# Nanobody substitutions at a helical site on an AraC family regulator

The site on this *Escherichia coli* AraC family transcriptional regulator mixes acidic, basic and hydrophobic side chains across several helices and a short loop. A binder must cover the nonpolar surface while finding partners for the polar groups it removes from water.

Target sequence: MMRTKVFNNLLEWIEENLSAKMKVDDIAKKSGYSRRYIYQLFVDKLGVSPIEYLRGRRLCQATNWLKLTNASGQQIANKLGYSCYQAFSRDFRKHFNVSPIEFRKNHEWNMNGIQVTPFISEISSDISLCEILN

Starting nanobody sequence: QVQLVESGGGLVQAGDSLRLSCAASGLTFSTHNMGWFRQAPGREREFVASITGSGGNTYGTDSVKGRFAISRDNAKNTMYLQMNSLKPEDTAVYYCAALGSRGGNYEWAYWGQGTQVTVSS

Co-folded model of the target and the binder:
């Protein structure tokens, strides 16, 4: 079984290297474990598959671009590897319960809002729910 | 104070169904991934199933796939485990758990006290 410190270092590596192209195979290569073991480890440690973890982290990056840049929804979708805006918007809404357009327009939303992510639910109100592990 | 309370356990025969419930309080339920674990006598606690905070994705260990279904009702702060086609091997204490963060590290931070499920042949 992988120690908690080693697992957290893997998550940090994922965050530092996250791209539209990163796959579970890249995580397996980095860790030296099989894809099957990586799947079991993520489900055991985080309650989600590594694919869903990567998807969640990419959607969190989208919130940064929505709040901090003028990038269009289509430009953000392309950057994150979605085939079209509709696919991005559907996943974004499933994850955050609002559309990307509504998220950008809402002055009361911040990275510390009530949005659900698989990573953090108890971080102080001054820290985004999408923020990576320390 | 976070509380997780399991219910719905009991004694049943092989092939029967049970539905477990986990009532949660003291947390913002919809922001937590939730899970079911089980521990049989003399064995380590093992992962059974999990569900994301939104309920959009579920996962289950191989031995229960096709038989157990996890769900949640965020309006009622309750998670469920529907257990069908029960086998004697499913006999265990079943625990609900909520994923949290401690010192920047993810972990199953909150646990219920467990509910006994006993499946006789």
């Amino acid at each position: 079984m992988m120690r908690t410190k080693v697992f957290n270092n893997l998550l940090e590596w994922i965050e530092e290297n996250l791209s539209a192209k990163m796959k579970v195979d890249d995580i397996a290569k980095k860790s030296g474990y099989s894809r099957r073991y990586i799947y079991q480890l993520f489900v055991d440690k985080l309650g989600v598959s590594p694919i869903e973890y990567l998807r969640g982290r990419r959607l969190c990056q989208a919130t940064n671009w929505l709040k901090l840049t003028n990038a269009s929804g289509q430009q953000i979708a392309n950057k994150l590897g979605y085939s079209c805006y509709q696919a991005f918007s559907r996943d974004f809404r499933k994850h955050f319960n609002v559309s990307p357009i509504e998220f950008r327009k809402n002055h009361e939303w911040n990275m510390n809002g009530i949005q659900v992510t698989p990573f953090i639910s108890e971080i102080s109100s001054d820290i985004s729910l999408c923020e990576i592990l320390n | 104070q976070v509380q997780l309370v399991e219910s719905g356990g009991g004694l049943v025969q092989a092939g029967d169904s049970l539905r477990l419930s986990c009532a949660a309080s003291g947390l913002t339920f919809s922001t937590h991934n939730m899970g079911w674990f089980r521990q049989a006598p003399g064995r380590e606690r093992e992962f059974v199933a999990s569900i994301t905070g939104s309920g959009g994705n579920t996962y289950g260990t191989d031995s229960v796939k096709g038989r157990f279904a996890i769900s949640r009702d965020n309006a009622k702060n309750t998670m469920y485990l529907q257990m069908n086609s029960l086998k004697p091997e499913d006999t265990a204490v079943y625990y609900c758990a909520a994923l949290g963060s401690r010192g920047g590290n993810y972990e199953w931070a909150y646990w219920g006290q467990g509910t006994q499920v006993t499946v006789s042949s």

All structures and effects on binding described here come from computation, not experiment. Residues are numbered sequentially along each chain, without an antibody numbering scheme. Each step is compared with the parent sequence, the best design up to that point. The starting nanobody has no reliably predicted position on the target.

## 1. G100L

G100L, in CDR3, gives a predicted loss and is discarded. Leucine adds bulk and restricts the backbone, but neither version docks convincingly, so contacts cannot explain the result.

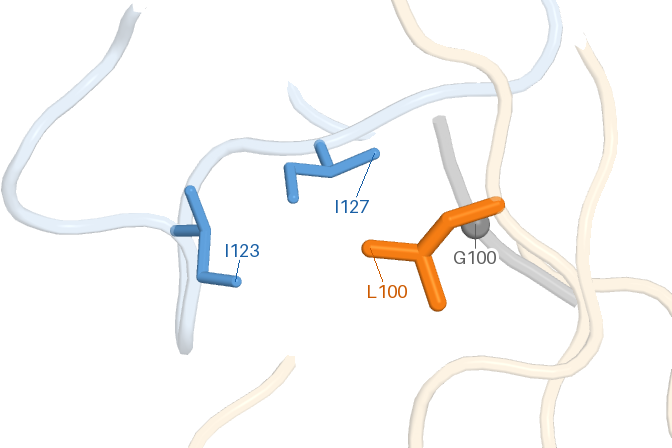
G100L near target Ile123 and Ile127, with the old binder laid onto the new pose (old side chain gray, new orange, target residues blue). Throughout, dashed lines are the polar contacts of just the one model drawn; the text counts only contacts that most of the models share.

## 2. G104F

G104F, also in CDR3, leaves predicted binding essentially unchanged. The new ring lies against target Leu11, Glu12 and Glu15, but reaching this helix brings no evident advantage, and the parent sequence keeps glycine.

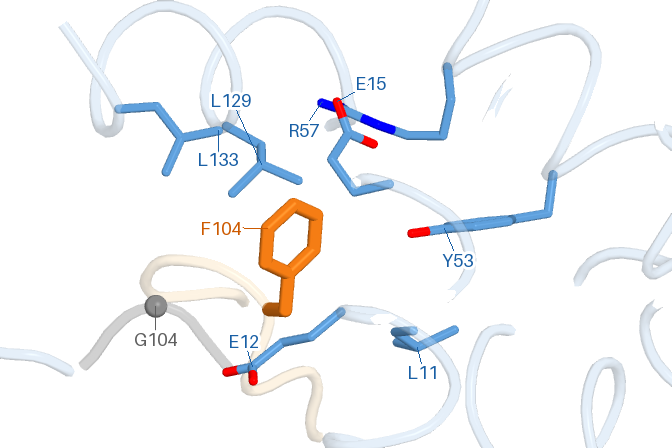
G104F with target Leu11, Glu12, Glu15 and their neighbours.

## 3. G55R

G55R, in CDR2, produces a large predicted gain. The nanobody now adopts a defined pose in which its Arg55 forms salt bridges with target Glu52 and Asp91 and rests against target Lys94. Pairing with the acids appears to outweigh repulsion from the target's nearby Arg55 and Lys94. The substitution is carried forward.

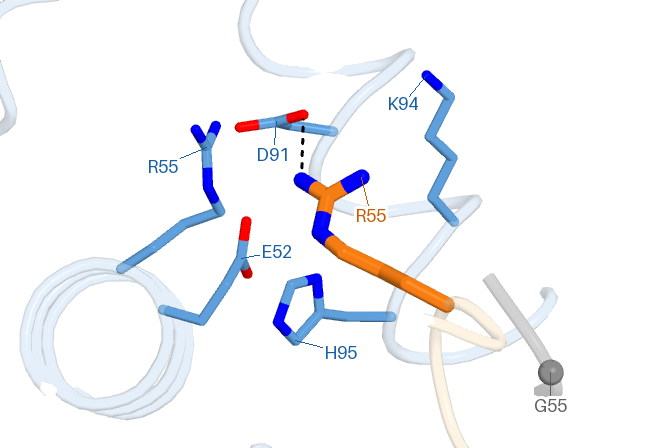
G55R among target Glu52, Arg55, Asp91, Lys94 and His95.

## 4. H32S, S54T and Y59T

Combining H32S in CDR1 with S54T and Y59T in CDR2 causes a large predicted loss, and none is kept. The variant has no dependable pose.

In the parent sequence, His32 only grazes target Ser125 and Asp126, while Ser54 contacts target His95 and makes a backbone hydrogen bond to Asp126. Binder Tyr59 covers target Tyr39, Val43, Gly47, Val48 and Ser49, hydrogen-bonding to the last. Removing that broad ring is a plausible cause, although the three effects cannot be separated.

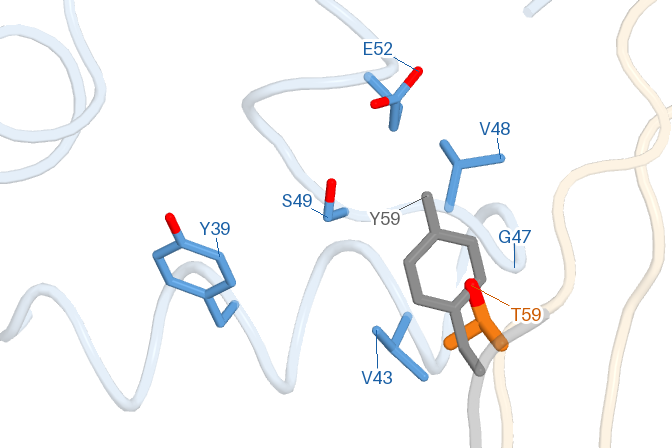
Y59T with target Tyr39, Val43, Gly47, Val48, Ser49 and Glu52.

## 5. H32R

A predicted loss follows H32R in CDR1, so histidine stays. Where histidine brushes target Ser125 and Asp126, arginine brushes only Asp126 and forms no salt bridge. These marginal contacts do not account for the loss, but they show that a nearby acid does not guarantee an ion pair.

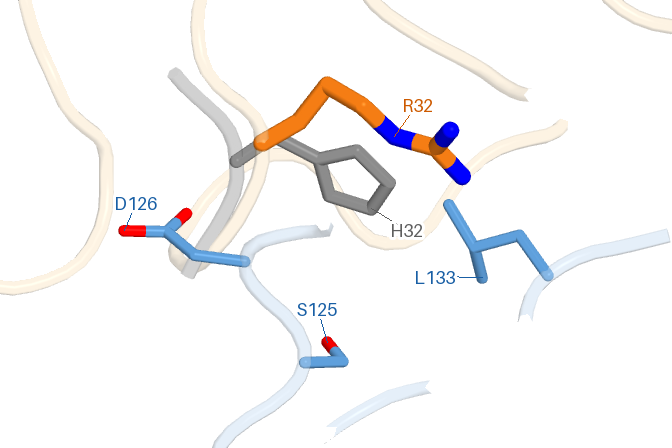
H32R near target Ser125, Asp126 and Leu133.

## 6. T52S

T52S, in CDR2, yields a predicted gain and enters the parent sequence. Threonine leans on target Val48, whereas serine, one methyl group smaller, hydrogen-bonds to target Glu52. Binder Tyr59 also gains a hydrogen bond to Glu52, and binder Trp108 meets target Leu46.

In exchange, binder Arg55 loses its salt bridge to Glu52, and binder Tyr106 leaves target Ile132. The smaller side chain seems to allow a better hydrogen-bond network around the carboxylate.

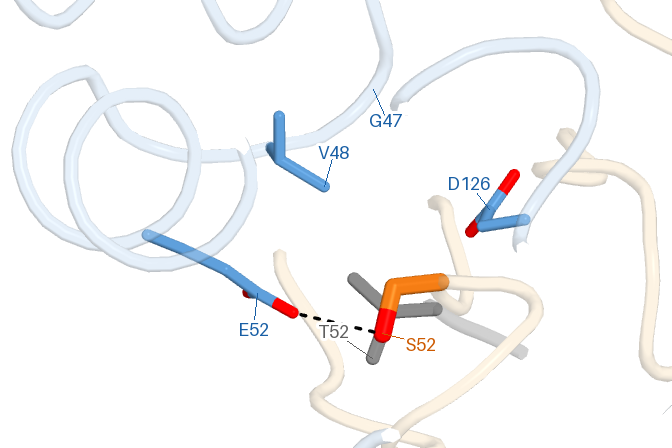
T52S with target Gly47, Val48, Glu52 and Asp126.

## 7. S101D

S101D, in CDR3, results in a predicted loss and is dropped. Serine hydrogen-bonds to target Glu131, while aspartate holds no lasting contact. The substitution removes a hydroxyl donor and brings a negative charge near an acidic residue, and either could be responsible.

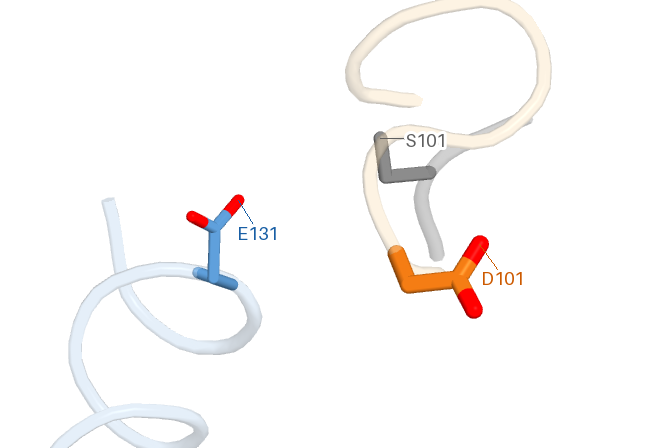
S101D beside target Glu131.

## 8. R55G, G104L and E107L

Together, R55G in CDR2 and G104L and E107L in CDR3 bring a large predicted loss. The pose becomes uncertain, and the set is rejected.

In the parent sequence, Arg55 binds target Asp91 through a salt bridge and a hydrogen bond to its backbone. Binder Gly104 merely skims target Leu133, and binder Glu107 has no steady partner. Arginine removal is the likeliest cause, though this step does not isolate it.

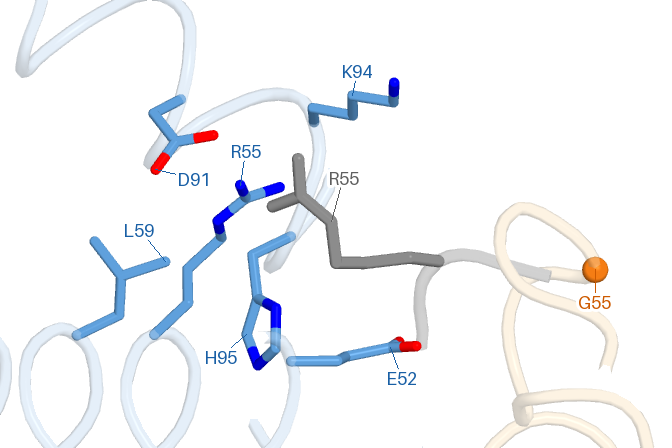
R55G laid onto the earlier pose, with target Glu52, Asp91, Lys94 and His95.

## 9. N57Y

N57Y, in CDR2, leads to a large predicted loss and is not retained. Asparagine both touches and hydrogen-bonds to target Glu52, whereas tyrosine only touches it. Binder Ser52 and Tyr59 lose their bonds to Glu52 as well, and binder Trp108 separates from target Leu46.

Binder Arg55 regains its salt bridge with Glu52, evidently without compensating. The bulky ring probably disrupts the arrangement of three donors around this acid.

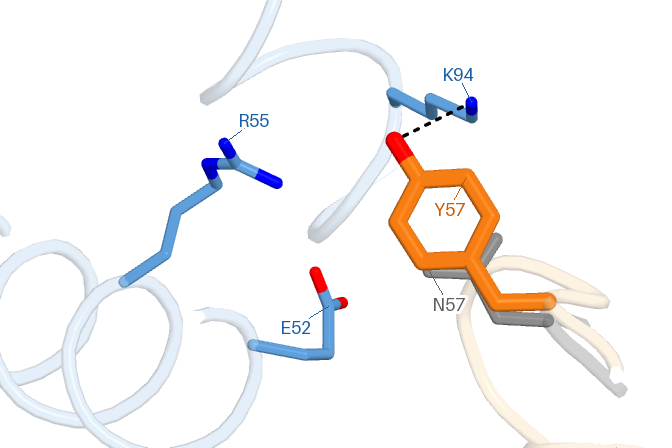
N57Y with target Glu52, Arg55 and Lys94.

## 10. Y106F

With Y106F in CDR3, predicted binding stays about level. Tyrosine contacts target Leu11 and Leu46, while phenylalanine contacts Leu46, Leu129 and Ile132. One hydrophobic arrangement apparently replaces another, suggesting that the hydroxyl matters little. The parent sequence retains tyrosine.

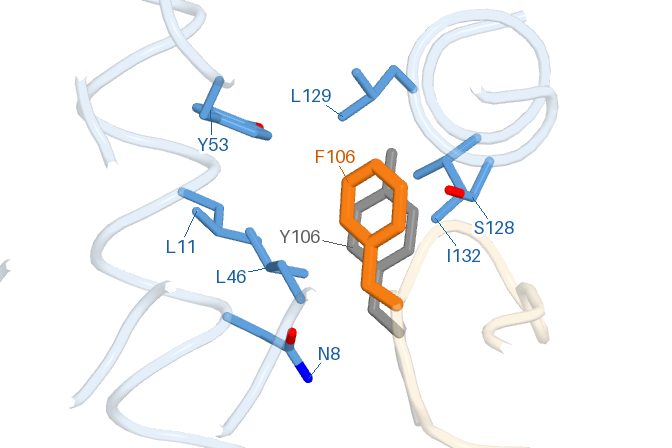
Y106F among target Leu11, Leu46, Leu129 and Ile132.

## 11. R55G

R55G alone, in CDR2, gives a large predicted loss. Glycine can replace neither the bonds to target Asp91 nor the packing against target Arg55, Lys94 and His95, and no clear pose remains. This reversal is therefore sufficient for a loss like that in step 8, and arginine stays.

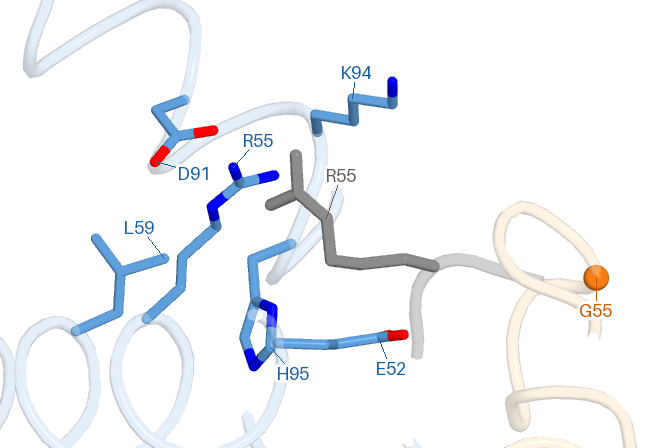
R55G laid onto the earlier pose, with target Arg55, Asp91, Lys94 and His95.

## 12. S54Y

S54Y, in CDR2, is roughly neutral for predicted binding and is not adopted. Serine hydrogen-bonds to target His95 and, through backbone, to Asp126. Tyrosine keeps only the packing against His95 as the pose shifts. The larger surface may offset the missing bonds, or those bonds may contribute little.

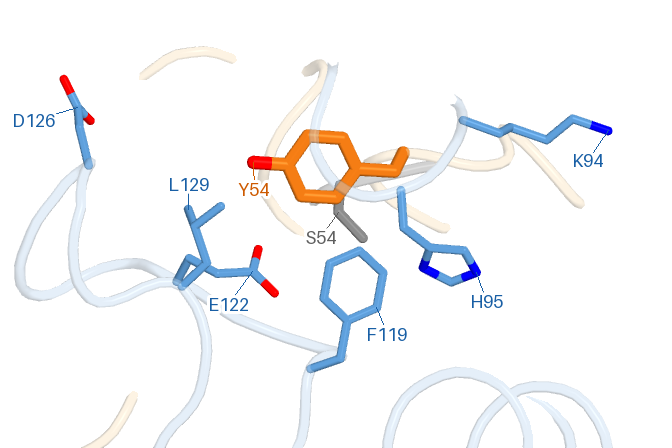
S54Y with target Lys94, His95, Asp126 and surrounding residues.

## 13. F29I, G104L and N105Q

F29I in CDR1, with G104L and N105Q in CDR3, delivers a predicted gain, and all three are carried forward. Binder position 29 has no persistent target contact before or after. Binder Leu104 lies against target Glu15 and Arg57, replacing glycine's faint contact with Leu133. Binder Gln105 still touches target Asn8 but lacks asparagine's hydrogen bond to it.

The added leucine surface may help, but the pose also moves, and no single substitution can be credited.

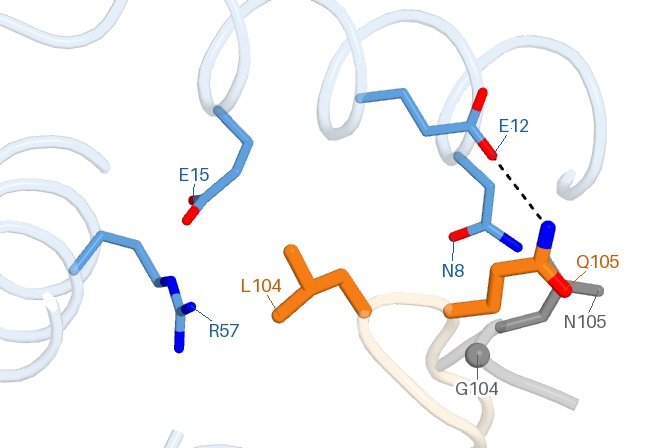
G104L and N105Q with target Asn8, Glu12, Glu15 and Arg57.

## 14. Y59L

For Y59L in CDR2, the outcome is a predicted loss, so tyrosine remains. Tyrosine spans target Val43, Gly47, Val48 and Ser49 and hydrogen-bonds to Glu52, whereas leucine reaches only Val48.

In the shifted pose, binder Ser54 leaves target His95, and binder Arg55 leaves target Glu52 and Arg55, although binder Trp108 gains a hydrogen bond to the backbone of target Lys45. Hydrophobicity alone seems insufficient at position 59, consistent with step 4.

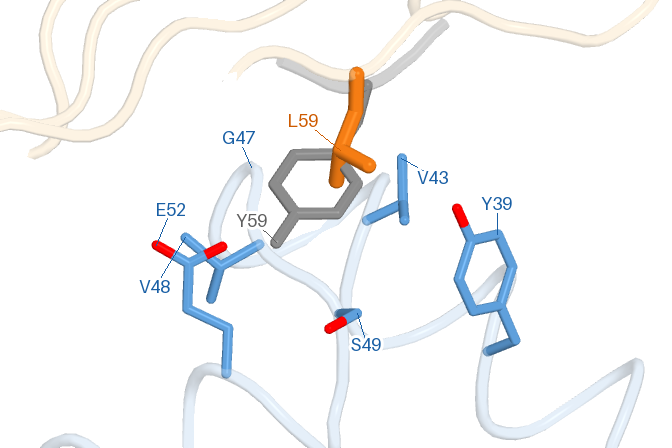
Y59L with target Val43, Gly47, Val48, Ser49 and Glu52.

## 15. L99K

L99K, in CDR3, incurs a large predicted loss and is discarded. Leucine sits against target Leu46, while the lysine variant cannot be placed with confidence. The likely cost is forcing a charged amine onto a nonpolar surface.

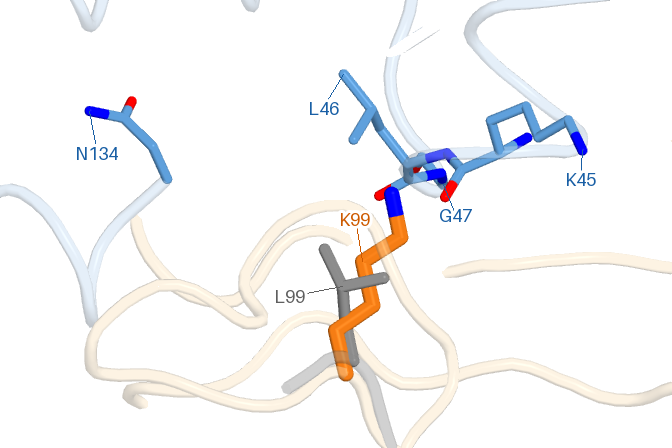
L99K laid onto the earlier pose, with target Lys45, Leu46, Gly47 and Asn134.

## Final design and target preferences

The best design comes from step 13 and carries F29I, T52S, G55R, G104L and N105Q. It has a confidently modelled interface and a large predicted gain over the start.

Final sequence: QVQLVESGGGLVQAGDSLRLSCAASGLTISTHNMGWFRQAPGREREFVASISGSRGNTYGTDSVKGRFAISRDNAKNTMYLQMNSLKPEDTAVYYCAALGSRGLQYEWAYWGQGTQVTVSS

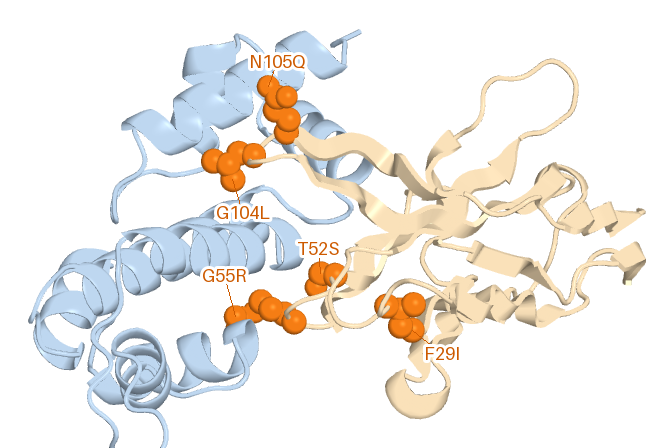
The final complex, with the target pale blue, the binder pale orange and the substituted side chains as orange spheres.

The predictions favor an interface anchored by CDR2. Binder position 55 calls for arginine to pair with target Asp91. Compact donors, Ser52 and Asn57, suit target Glu52, and binder Tyr59 adds a third hydrogen bond while covering the target's Gly47–Ser49 loop.

In CDR3, the models favor nonpolar side chains around target Leu46, supplied by Leu99, Trp108 and either tyrosine or phenylalanine at 106. Serine at 101 suits target Glu131. Leucine at 104 is supported only alongside F29I and N105Q.

In the binder, the predictions argue against glycine at 55, a bulky ring at 57, losing the tyrosine at 59, a positive charge at 32 or 99, and an acid at 101.